# Editing a nanobody against a ribonuclease P protein

The starting design was a 120-residue nanobody (VHH) that could not be placed reliably on its target, the ribonuclease P protein component of a Syntrophomonadaceae bacterium. All structures and binding outcomes here were computed, not measured.

Target sequence: MLDKDSRIRKNKDYQRIFQKSRWISGRWVTLHYRSGEGKRSRWGIVVSRRVGNAVVRNRVRRKIRVICAALDLRLTRKIDLIIVGKKGIDKADFWDLKADLEQICRRAQLIRERGKVEPEKKGTEHGK

Starting nanobody: QVQLVESGGGLVQPGGSLRLSCAASGFTLSDHWMSWVRQAPGEGFEWVSSIFPDGSVIDGDSAKGRFTTSRDDAKNTLYLQMSNLQPEDTGVYYCATHDHEGGWFYLDSWGQGTQVTVSS

Residues are numbered sequentially along each chain, not by an antibody scheme.

## Design 1: H98Y

The edit replaced H98 in CDR3, whose partners were unknown, with tyrosine. This binder was predicted to bind more strongly than the start and became the running best. Y98 rested against target A69, suggesting that the larger ring found a seat over this small helix residue.

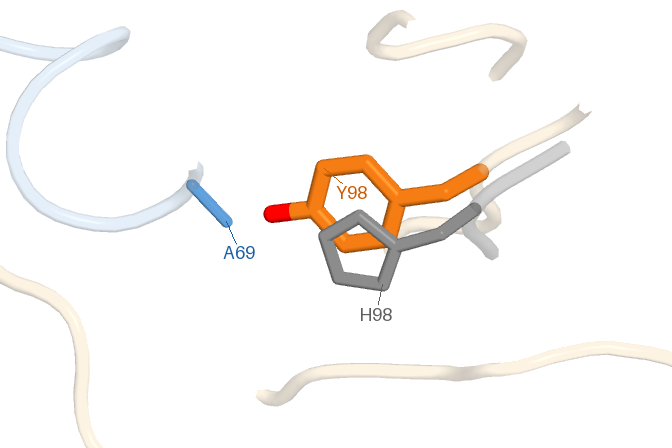
H98Y beside target A69, with the old side chain gray, the new one orange and target residues blue. Here and below, any dashes link polar atoms that lie close in one sampled model; the discussion ignores those that don't recur across predictions.

## Design 2: Y98L

Leucine replaced the tyrosine lying against target A69. With Y98L in place, predicted engagement was far worse than for the running best, so Y98 stayed. The nanobody no longer had a dependable placement, perhaps because a branched side chain could not stand in for a flat ring.

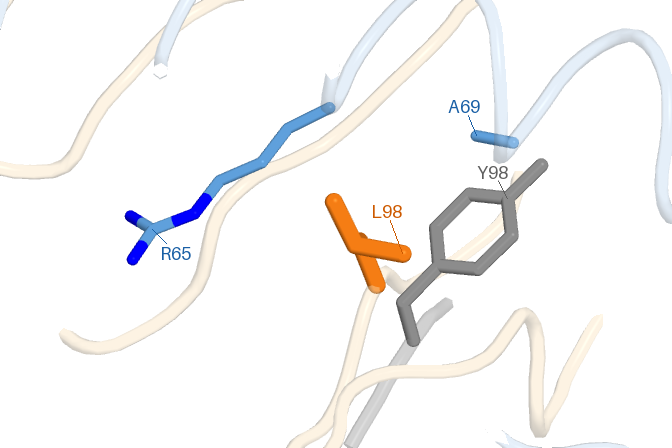
Y98L with target R65 and A69.

## Design 3: D108E

CDR3 residue D108, which had no lasting target contact, was lengthened to glutamate. Modelled binding held about steady, and the edit was not kept. E108 found no regular partner either, consistent with a change that preserved the charge.

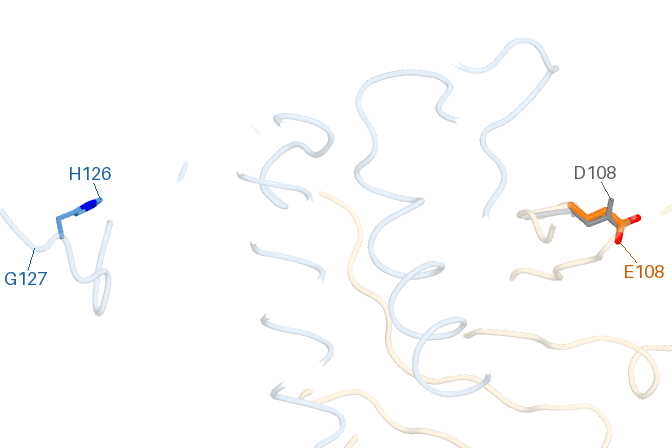
D108E with target H126 and G127.

## Design 4: Y98F

This edit removed the hydroxyl from the ring over target A69. The binder was predicted to bind more weakly than the running best, and tyrosine was retained. Its position on the target became uncertain. Since phenylalanine cost less than leucine had, both ring and hydroxyl probably mattered.

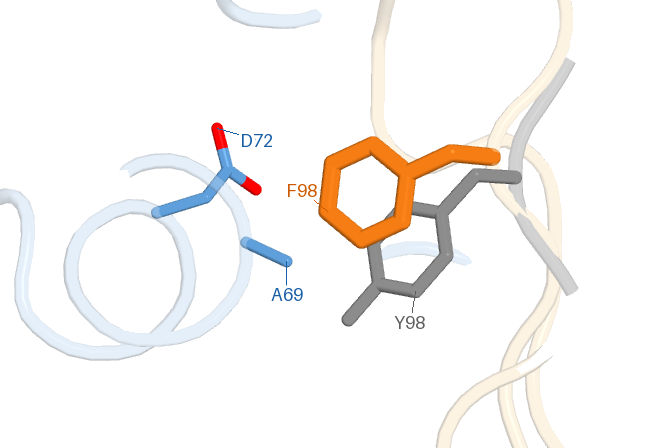
Y98F with target A69 and D72.

## Design 5: D108G

Binder D108, still without a stable partner, became glycine. With D108G in place, the target was engaged better in the prediction, making this the running best. G108 only grazed target R40, which hardly explains the gain. Glycine may have let CDR3 adopt a shape less accessible to either acidic residue.

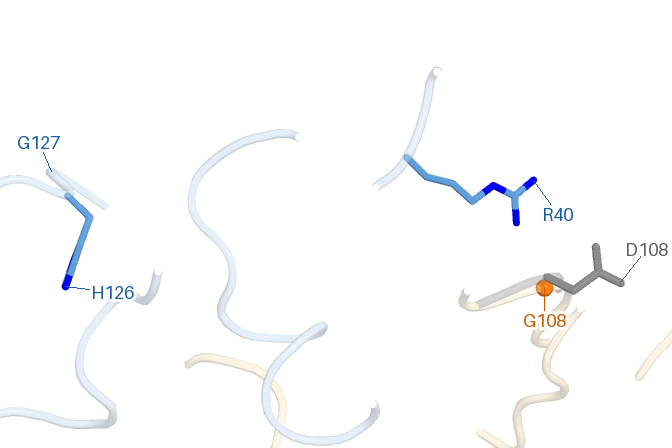
D108G with target R40, H126 and G127.

## Design 6: S56L

S56 in CDR2, hydrogen-bonded to target R62, was changed to leucine. Computed binding deteriorated versus the running best, and serine stayed. L56 lay against R62 but could not supply the hydrogen bond, a plausible cost beside a charged group. In CDR3, Y106 also lost its packing against target R42, and L107 its backbone hydrogen bond to target R40.

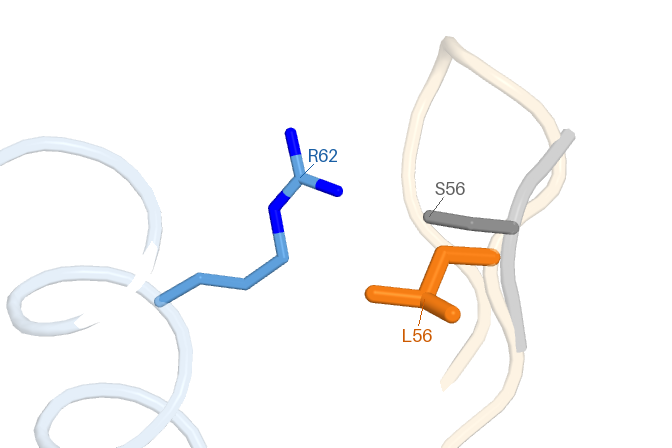
S56L with target R62.

## Design 7: D54Y

Tyrosine replaced CDR2 residue D54, which formed a salt bridge with target R62. This binder was predicted to bind far more weakly than the running best and was dropped. No reliable arrangement of the complex emerged. The lost charge pairing, the added bulk, or both may have been responsible.

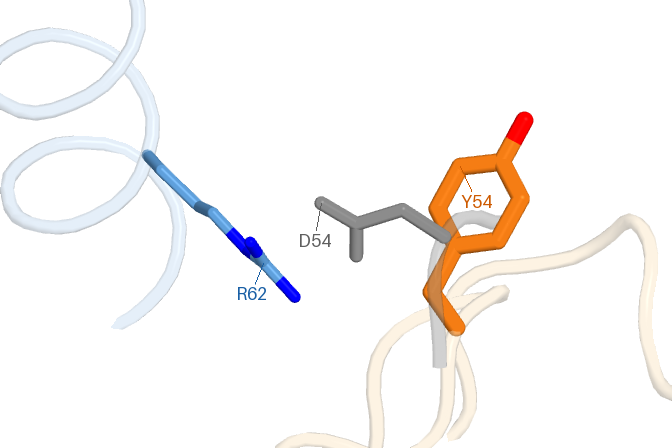
D54Y with target R62.

## Design 8: F105L

F105 in CDR3 became leucine. The phenylalanine had touched target W43, I45, R65 and C68, and its backbone had hydrogen-bonded to that of W43. With F105L in place, modelled engagement was worse, so F105 remained. Leucine kept the backbone bond and the packing with W43 but lost the rest. The ring apparently spanned the gap from target strand to helix better.

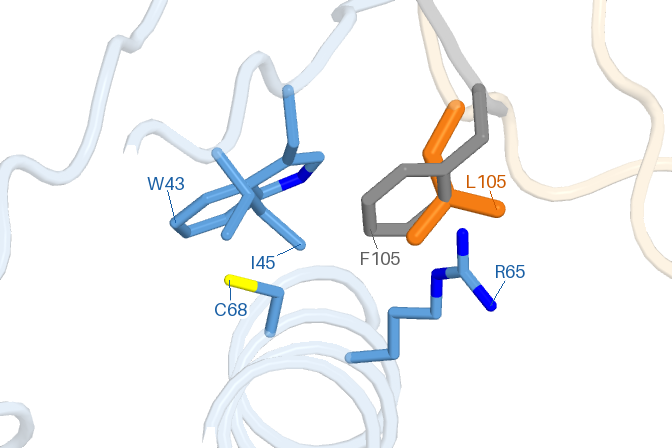
F105L with target W43, I45, R65 and C68.

## Design 9: Y98D

Aspartate took the place of binder Y98 over target A69. Predicted binding deteriorated sharply, leaving the running best unchanged. D98 made no persistent contact; binder L107 now touched A69, while binder I58 lost target R62. A short, charged side chain probably could not cover this nonpolar spot.

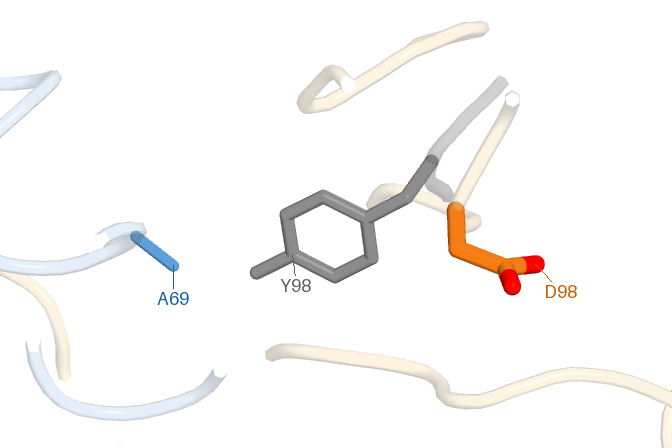
Y98D with target A69.

## Design 10: F52L

CDR2 residue F52, packed against target R62 and V66, was changed to leucine. This binder was predicted to bind more strongly and became the running best. L52 kept the same partners. Binder W33 shifted from target A69 to R62 and V66, and framework W47 gained target W95, although binder I58 and F105 lost packing with target R62 and W43, respectively. The smaller side chain may have let its neighbours settle against the helix.

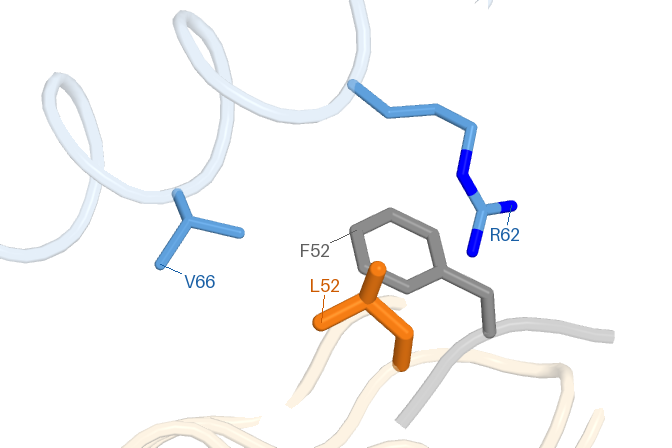
F52L with target R62 and V66.

## Design 11: W33Y

Tyrosine replaced W33 in CDR1, which lay against target R62, R65 and V66. With W33Y in place, computed engagement was better than for the running best, and the edit was carried forward. Y33 preserved that packing and added a hydrogen bond to R65, a likely source of the gain. Binder D54 lost its salt bridge to R62, so that pairing appeared dispensable in this setting.

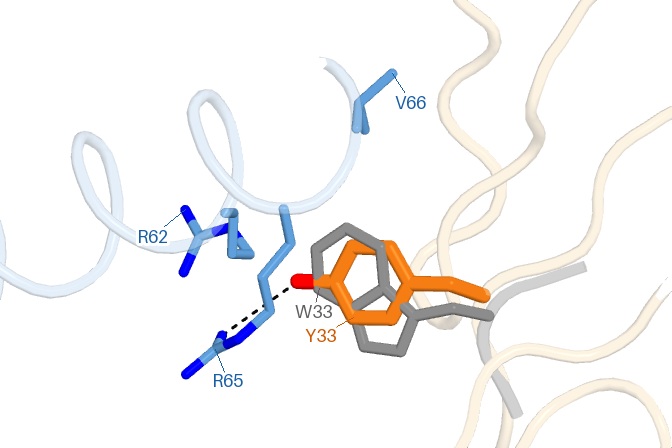
W33Y with target R62, R65 and V66.

## Design 12: G103D

G103 in CDR3, whose backbone hydrogen-bonded to target Y14, became aspartate. Modelled binding deteriorated versus the running best, and glycine was kept. D103 packed against target K10 and formed a salt bridge with it, but the Y14 bond disappeared and binder Y106 lost target R42. The new charge pair seemingly did not repay the disturbance to the loop.

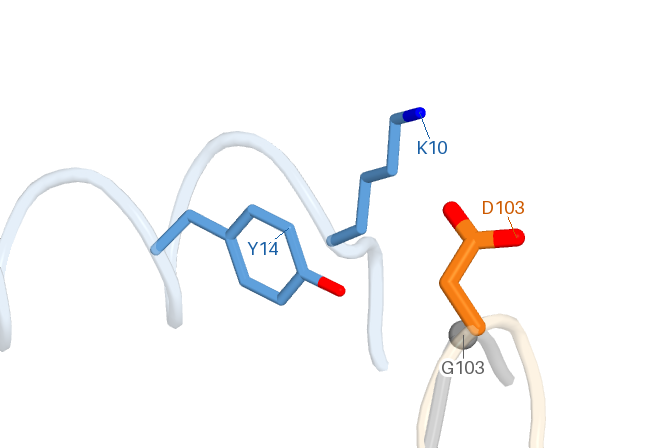
G103D with target K10 and Y14.

## Design 13: H100Q

Glutamine replaced CDR3 residue H100, which only brushed target R65. This binder was predicted to bind about as strongly as the running best and was not adopted. Q100 lay against R65 and hydrogen-bonded to it, and the backbone of binder L107 bonded to target R40. However, binder Y33 lost target R62 and binder Y106 lost target R42, so gains and losses may have cancelled.

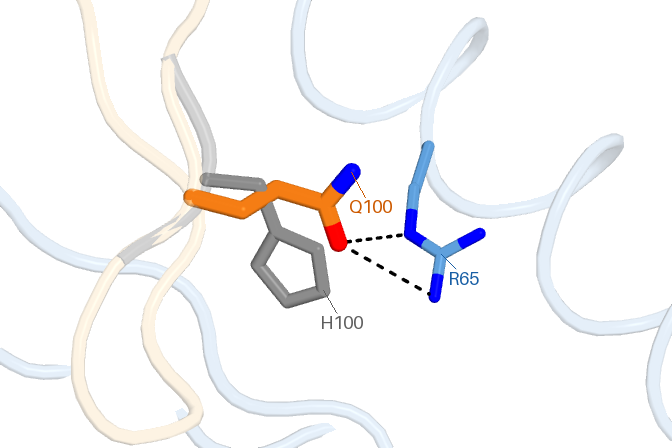
H100Q with target R65.

## Design 14: Y98V

Valine replaced binder Y98, which by now touched target A69 and D72 and hydrogen-bonded to the latter. With Y98V in place, predicted engagement was far worse, and tyrosine stayed. V98 touched target R65 instead. Binder Y33 lost its bond to R65 and binder L52 lost target V66, while binder W47 and S50 met V66 and binder D61 met target W95. Valine was probably too short to reach the tyrosine's partners, allowing the interface to slip.

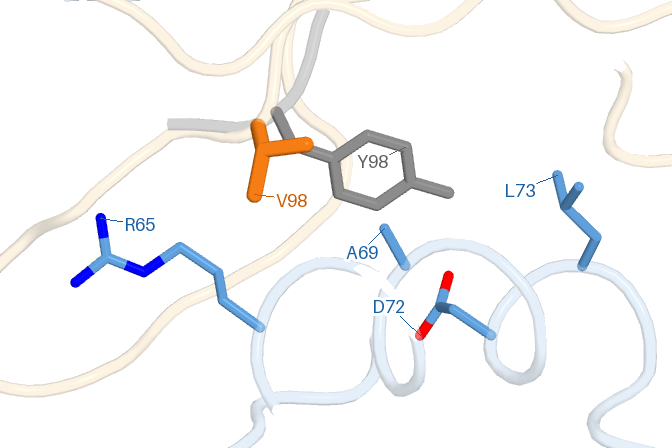
Y98V with target R65, A69, D72 and L73.

## Design 15: G102R

CDR3 residue G102, in glancing contact with target K10, became arginine. Computed binding held roughly steady versus the running best, so the edit was left out. R102 made a backbone hydrogen bond to target N11 and framework W110 reached target K122, while binder Y33 lost target R62. The exchange apparently brought no net benefit.

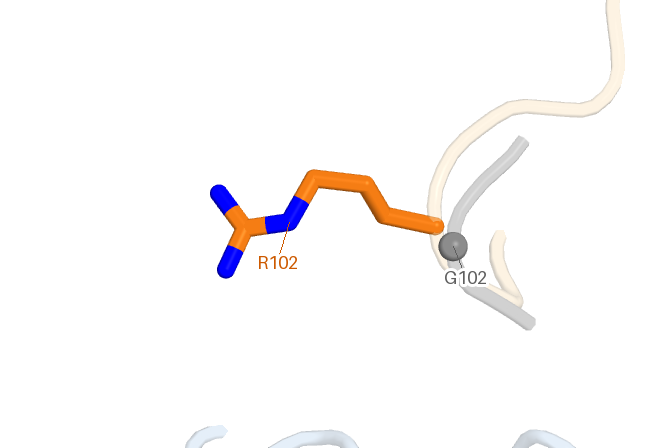
Close-up of G102R.

## The final design: W33Y, F52L, H98Y and D108G

Design 11 was the best overall. It was predicted to bind far better than the start, with a confidently modelled interface.

Final nanobody: QVQLVESGGGLVQPGGSLRLSCAASGFTLSDHYMSWVRQAPGEGFEWVSSILPDGSVIDGDSAKGRFTTSRDDAKNTLYLQMSNLQPEDTGVYYCATYDHEGGWFYLGSWGQGTQVTVSS

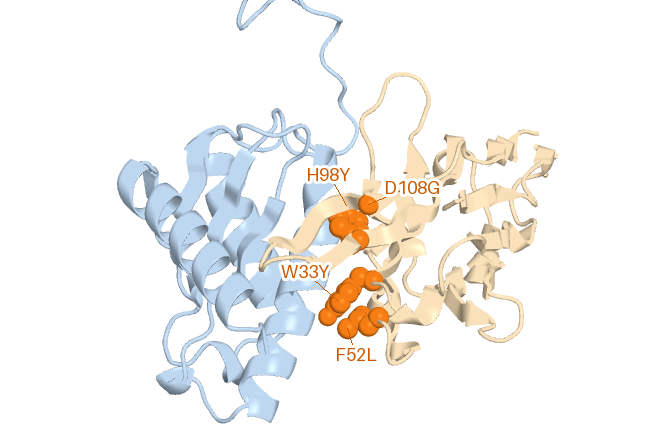
The final complex, with the target pale blue, the binder pale orange and the side chains changed from the start as orange spheres.

## What the predictions favored

Along the target helix from R62 to L73, the predictions favored tyrosines that both packed and hydrogen-bonded: binder Y98 against A69 and D72, and binder Y33 against R62, R65 and V66. Nearby, leucine suited binder position 52 better than phenylalanine, and the small polar D54 and S56 outperformed their bulkier replacements.

In CDR3, they favored an aromatic ring at 105 and glycine at 103 and 108. Binder W104, never edited, nestled among target D13, Y14, I17, R42, W43, G44 and I82. The framework also took part, though untested: V37, F45 and W110 met target L73, W47 lay against target A70, F94, W95 and K98, and D61 formed a salt bridge with target R114.

The predictions argued against replacing Y98, even with phenylalanine, putting large hydrophobic residues at 54 or 56, or shrinking F105. New polar contacts at binder positions 100, 102 and 103 came with losses elsewhere and gave no predicted advantage.